# Side-chain recognition between a nanobody and a CheW-like protein

The target was a CheW-like domain-containing protein from Pseudomonadales.

Target sequence: MDRYFVLPFWLAGQHVAVSLDSVVRVLPALLWTPLPGAPDTVFGLVNVRGQVLPVVDLARRFAWPAAAPALWQPFLWLKTRQRELLVPVEAVEAAASCAAEDFSPAPHPQVPSAFLKGVVRTAEGLLLIQDVEQVLSDADEERLAEALVLARGAHGSD

Starting nanobody, numbered sequentially along the chain: EVQLVESGGGVVQPGGSLRLSCAASGFTFSDSPMYWYRQAAGIERELIAMITFGGLLGYVDSVKGRFTISRDNSENTMYLQMNSLRAEDTGLYYCAARVFEGGGVNIYWGQGTLVTVSS

Folding the sequences together gives this model.
């Protein structure tokens, strides 16, 4: 029986999770610097030990109602095939295992299936398994990459 | 070139303890999530524990509270402390790592160390 480890969290009143093998760390809230030219789904940048990481507004990516950011909102540090990034979330829960048989690739009615690996049935309801490769769209990845190049050039000008 | 070598398996009575080690080489250990799997005879290999770079831990319910995964990045070694062992814990124990290489992610396996829990 195959099992998955996930890191559950809350965002915009929804119970969501990502695969634990995509999580680097959970960080306390950090102040970001806005990035001119970045897509609407990117709040800005944070420097973590010399590594510059984009901060992604996942609720906006899902087109969910935005809540005002909490000053103590934890940040998920995620690793995708293209980059590492930070996602502010409302709360993070203890890592949990899920059985493959409780997993369904069927679409959730309130979230486009392209953003999810699937859903897991729990005693407390459905847990949405976010596909970390979909945290940014391809178009937003391109815009972000361009904005980062421009920011580096502005840093080194003059 | 990636190598994972498990050690510490053996024969132990129910209620006993063992500590497994996984020595890693050939990749950047500190940037890789690490896993313990076990395989009982005639059964598929099952994931039992995981540790991320930042020290987040995952355990399946059957081992939670009895097993402790840890890592020592200075020694490139992962550990599994197994307490309160039961007969159903008998099996081959494998370590695994996910390694980001070029345009992809590969999983690498050790050869396993045998744990036998018998009275």
């Amino acid at each position: 029986m195959d099992r998955y480890f996930v890191l559950p969290f809350w965002l915009a009143g929804q119970h969501v999770a990502v695969s634990l093998d995509s999580v680097v760390r959970v960080l306390p809230a950090l102040l970001w610097t806005p990035l001119p030219g970045a897509p609407d789904t990117v709040f800005g940048l944070v420097n973590v030990r010399g590594q510059v990481l984009p901060v992604v507004d996942l609720a906006r990516r899902f087109a969910w109602p935005a809540a005002a950011p909490a000053l103590w909102q934890p940040f998920l540090w995620l690793k995708t095939r293209q980059r590492e990034l930070l996602v502010p979330v409302e709360a993070v829960e203890a890592a949990a295992s899920c059985a493959a048989e409780d997993f369904s690739p069927a679409p959730h009615p309130q979230v486009p299936s392209a953003f999810l690996k699937g859903v897991v049935r729990t005693a407390e309801g459905l847990l949405l398994i976010q596909d970390v490769e979909q945290v940014l769209s391809d178009a937003d990845e391109e815009r972000l990459a361009e904005a980062l190049v421009l920011a580096r050039g502005a840093h080194g000008s003059d | 070139e990636v190598q994972l070598v498990e050690s510490g398996g053996g024969v132990v009575q129910p209620g006993g303890s063992l500590r497994l080690s996984c020595a890693a080489s050939g990749f950047t250990f500190s940037d890789s999530p690490m896993y313990w799997y076990r395989q009982a005879a005639g059964i598929e290999r099952e994931l039992i524990a995981m540790i991320t770079f930042g020290g987040l831990l995952g355990y399946v319910d059957s081992v939670k509270g009895r097993f402790t995964i840890s890592r020592d990045n200075s020694e490139n070694t992962m550990y599994l402390q197994m307490n309160s062992l039961r007969a159903e814990d008998t099996g081959l124990y494998y370590c695994a790592a996910r390694v980001f290489e070029g345009g992809g992610v590969n999983i690498y396996w050790g050869q396993g160390t045998l744990v036998t829990v018998s009275s």

All structures and effects on binding described here were computed, not measured.

## Round 1: G54I+G58E

In the nanobody's CDR2, Gly54 lightly contacted target Val24 and Arg25, while Gly58 grazed target Phe5 and Leu20. The G54I+G58E variant was predicted to bind more weakly than its parent, the starting design. No reliable complex emerged. A branched side chain at 54 or a charge near hydrophobic residues at 58 could have been responsible.

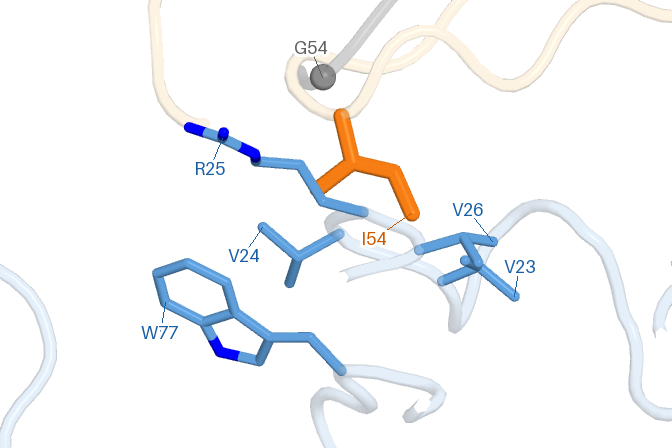
G54I overlaid on the parent's pose near target Val24 and Arg25, with the old residue gray, the new side chain orange and target residues blue. Each close-up shows one of several predicted models, with close polar atoms joined by dashes; the discussion ignores those that don't recur across predictions.

## Round 2: F53I+G54A

Phe53 of CDR2 rested against target Val24, which neighbouring Gly54 only brushed. Swapping in F53I+G54A left a weaker predicted binder, and the parent stayed. The variant's placement was uncertain. Even a methyl group may have crowded position 54, but its effect could not be separated from the loss of the ring.

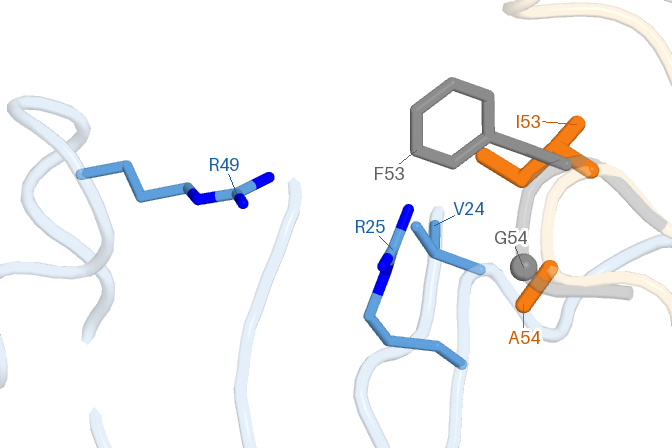
F53I+G54A beside target Val24, Arg25 and Arg49.

## Round 3: R98Y

Arg98 in CDR3 lay against target Asp21 and formed a salt bridge with it. For R98Y, binding was expected to be weaker than the parent's, and the mutation was dropped. Its new contacts could not be assigned, but a neutral phenol presumably could not replace the charge pairing.

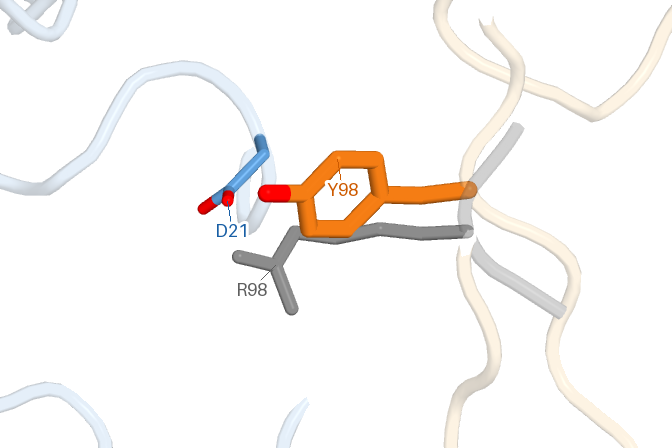
R98Y with target Asp21.

## Round 4: G54W

G54W put the largest side chain at CDR2 Gly54, which had just reached target Val24 and Arg25. The prediction was a loss for binding, so glycine remained. No dependable binding geometry was found. This single mutation suggested that the loop needed either glycine's small size or its backbone freedom.

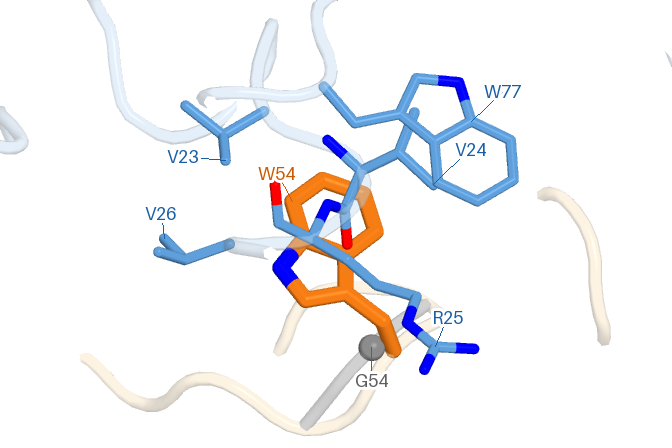
G54W overlaid on the parent's pose near target Val24, Arg25 and Trp77.

## Round 5: M50S

Met50 of CDR2 nestled against target Phe5, Leu20 and Asp21. The M50S variant's computed binding was weaker than that of the parent, which was retained. The complex was poorly defined. Serine was probably too short and polar to cover the hydrophobic surface that methionine had reached.

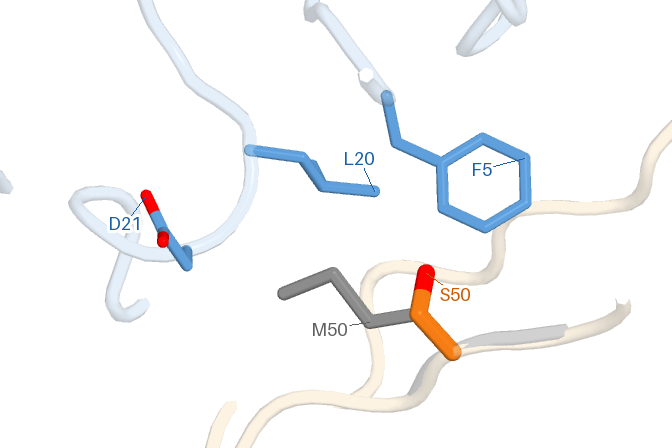
M50S overlaid on the parent's pose with target Phe5, Leu20 and Asp21.

## Round 6: F100Y

Phe100 in CDR3 leaned on target Lys79. Introducing F100Y made the nanobody a stronger predicted binder, and this variant became the parent. Tyr100 kept the same contact with the lysine. Its hydroxyl may have suited the polar surroundings, but it made no new modelled hydrogen bond, and its contacts did not explain the gain.

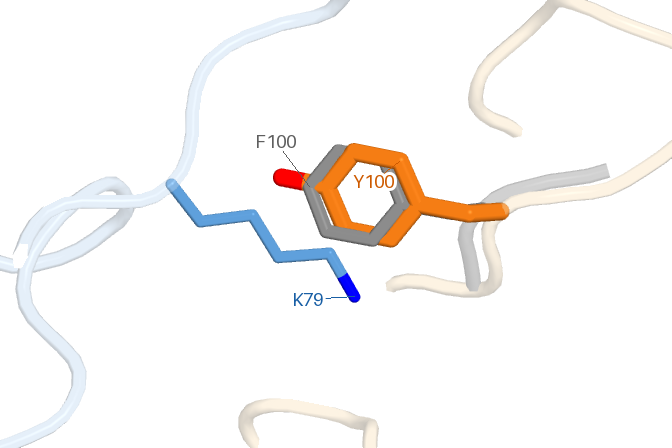
F100Y with target Lys79.

## Round 7: G55M

Gly55 in CDR2 made only glancing contact with target Val24. With G55M, expected binding fell far below that of the new parent, and glycine was kept. The variant could not be placed reliably. Since there was little contact to lose, crowding or a disturbed loop shape seemed the likelier cause.

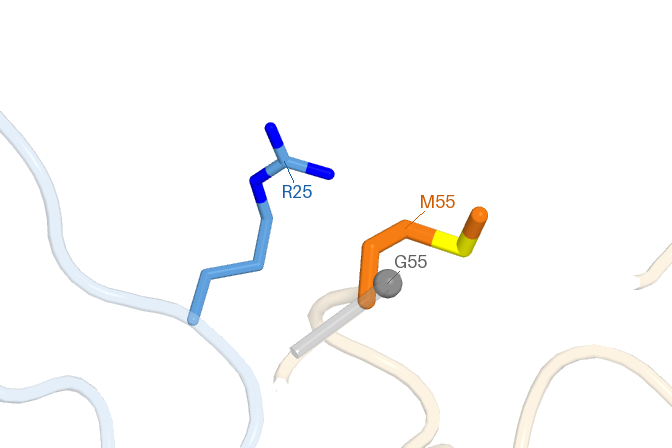
G55M overlaid on the parent's pose near target Arg25.

## Round 8: L56K

Leu56 of CDR2 sat against target Leu7, Leu20 and Val23. L56K amounted to a large predicted loss and was discarded. The lysine's contacts remained unresolved, but bringing a charge onto this aliphatic patch would probably have stripped away its water without offering a compensating partner.

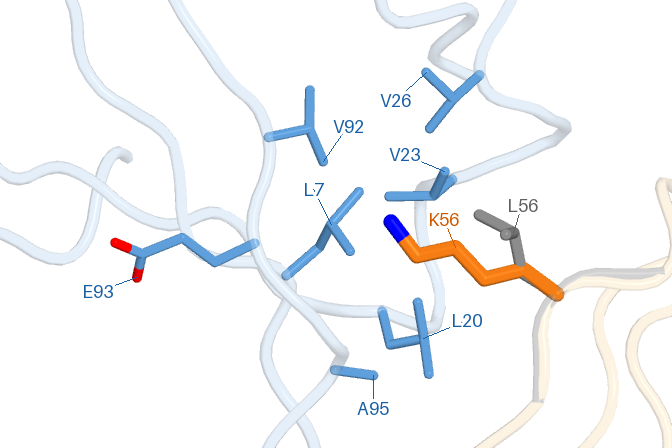
L56K overlaid on the parent's pose among target Leu7, Leu20, Val23 and Val26.

## Round 9: G54W

G54W was next applied to the Tyr100 parent, where the backbone of CDR2 Gly54 hydrogen-bonded to target Arg25 and to the backbone of target Val24. The variant's modelled binding was far weaker than that of the parent, which stood. No trustworthy arrangement resulted. Such a close approach between backbones likely left no room for an indole.

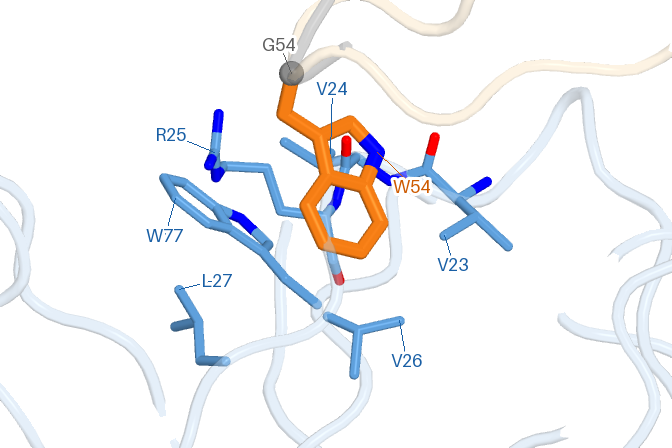
G54W overlaid on the parent's pose along target Val23, Val24, Arg25 and Val26.

## Round 10: M50K+L57M

In CDR2, Met50 covered target Phe5 and Leu20, while Leu57 skimmed target Leu20 and Ala95. Substituting M50K+L57M gave a far weaker predicted binder, and the pair was set aside. The new contacts were indeterminate. Charge on the hydrophobic patch was the likelier culprit, consistent with the result for serine at 50, although neither mutation was tested alone.

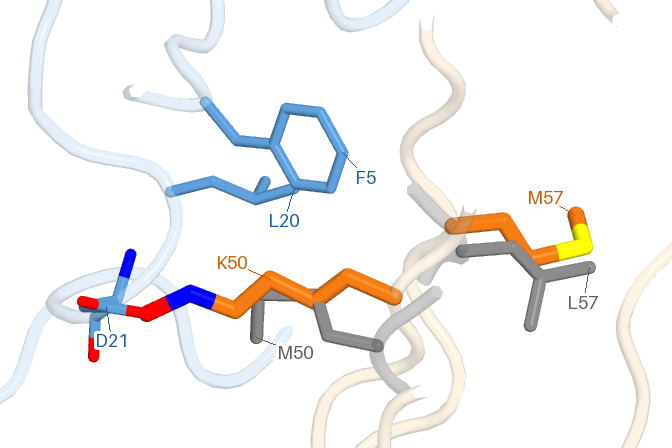
M50K+L57M with target Phe5, Leu20 and Asp21.

## Round 11: D31S+T52A

Asp31 in CDR1 had no persistent target contact, whereas Thr52 in CDR2 touched target Leu20 and Val23 and hydrogen-bonded to the backbone of target Val24. For D31S+T52A, binding was expected to be far weaker, so the parent was unchanged. The variant had no well-defined bound position. Losing the threonine hydroxyl was a plausible cause, though a contribution from D31S could not be excluded.

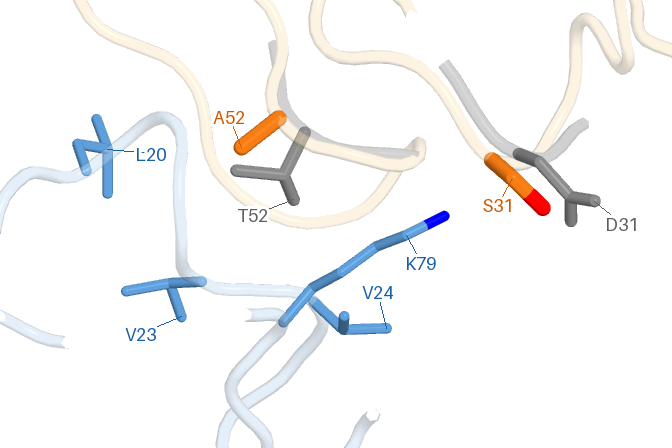
D31S+T52A with target Leu20, Val23, Val24 and Lys79.

## Round 12: L57M+G58A

Both CDR2 residues had made marginal contacts, Leu57 with target Leu20 and Ala95, and Gly58 with target Phe5 and Leu20. L57M+G58A was a large gain in predicted binding and gave the next parent. Met57 made no lasting contact, while Ala58 settled against target Phe5. The added methyl may have filled a small hydrophobic gap, but the gain could be credited only to the pair.

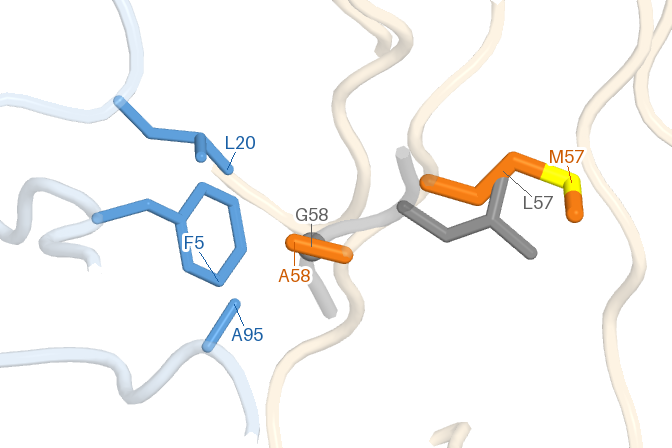
L57M+G58A with target Phe5, Leu20 and Ala95.

## Round 13: T52F+L56S

In CDR2, Thr52 still contacted target Leu20 and Val23 and bonded to the Val24 backbone, while Leu56 lay against target Leu20 and Arg25. The T52F+L56S variant was computed to bind far more weakly than the parent and was not kept. Its orientation was uncertain. Phenylalanine replaced a hydroxyl with bulk and serine removed hydrophobic surface, and either change could have disrupted the fit.

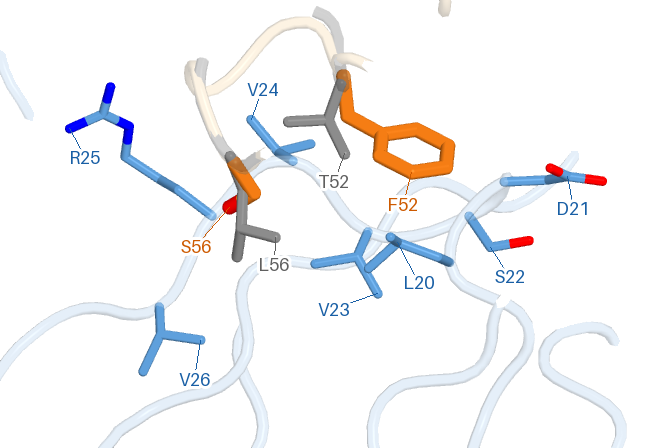
T52F+L56S overlaid on the parent's pose near target Leu20, Val23, Val24 and Arg25.

## Round 14: R98Y

Arg98 of CDR3 retained its contact and salt bridge with target Asp21. Placing R98Y in this parent left a much weaker predicted binder, so arginine stayed. Again no convincing complex formed. Losses in two backgrounds supported the inference that the charge pair helped anchor the nanobody.

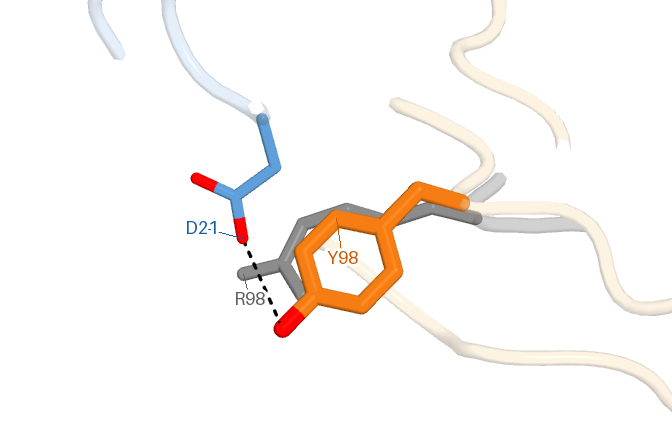
R98Y beside target Asp21.

## Round 15: F53S

The ring of CDR2 Phe53 now contacted target Val24 and Lys79. For F53S, expected binding was stronger than the parent's, and the mutation was carried forward. Ser53 only grazed target Val24, and binder Leu56 lost its contact with target Arg25. These reduced contacts did not explain the improvement, although a smaller residue may have let the loop sit more comfortably.

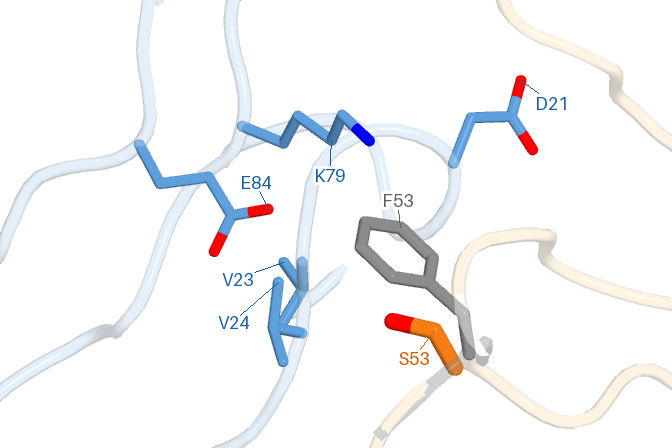
F53S with target Asp21, Val24, Lys79 and Glu84.

## Round 16: L56F

Leu56 of CDR2 rested on target Leu20. L56F registered as a loss for predicted binding, and leucine was retained. Phe56 reached target Leu7, Leu20 and Val26, so a lack of contacts was not the explanation. The rigid ring may have fitted the patch less well than leucine.

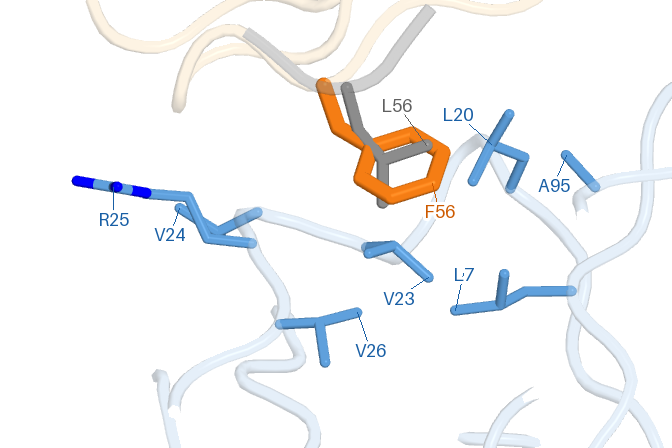
L56F with target Leu7, Leu20 and Val26.

## The resulting design

The best design carried F53S+L57M+G58A+F100Y. It was predicted to bind far better than the starting nanobody, with a confidently modelled interface.

Final sequence: EVQLVESGGGVVQPGGSLRLSCAASGFTFSDSPMYWYRQAAGIERELIAMITSGGLMAYVDSVKGRFTISRDNSENTMYLQMNSLRAEDTGLYYCAARVYEGGGVNIYWGQGTLVTVSS

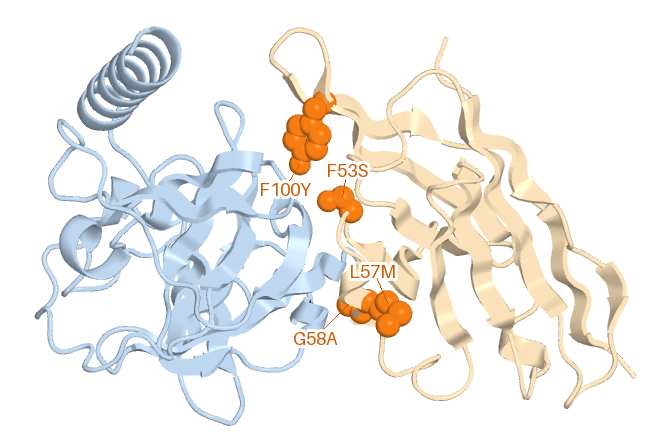
The whole final complex, with the target pale blue, the nanobody pale orange and side chains that differ from the start as orange spheres.

## What the target asked of a binder

The predictions favored nonpolar side chains over target Phe5 and Leu20. Binder Met50 spanned both, Leu56 met the leucine, and Ala58 joined the unvaried framework residues Leu47 and Val60 on the phenylalanine. Ala58 was favored together with Met57, whose separate role remained unknown.

They also favored a compact CDR2 beside target Val24, whose backbone hydrogen-bonded to the binder's Thr52 hydroxyl and Gly54 backbone. Serine was preferred to phenylalanine at binder position 53. Target Asp21 paired with binder Arg98 and accepted a hydrogen bond from binder Tyr35, while against target Lys79, tyrosine was preferred to phenylalanine at binder position 100.

The binder changes that the predictions argued against were bulk at Gly54 or Gly55, polar or charged residues at 50 or 56, phenylalanine at 56, and loss of the Arg98 charge. Both paired mutations that replaced Thr52 also fared poorly. At positions 53 and 56, more contact did not mean stronger predicted binding.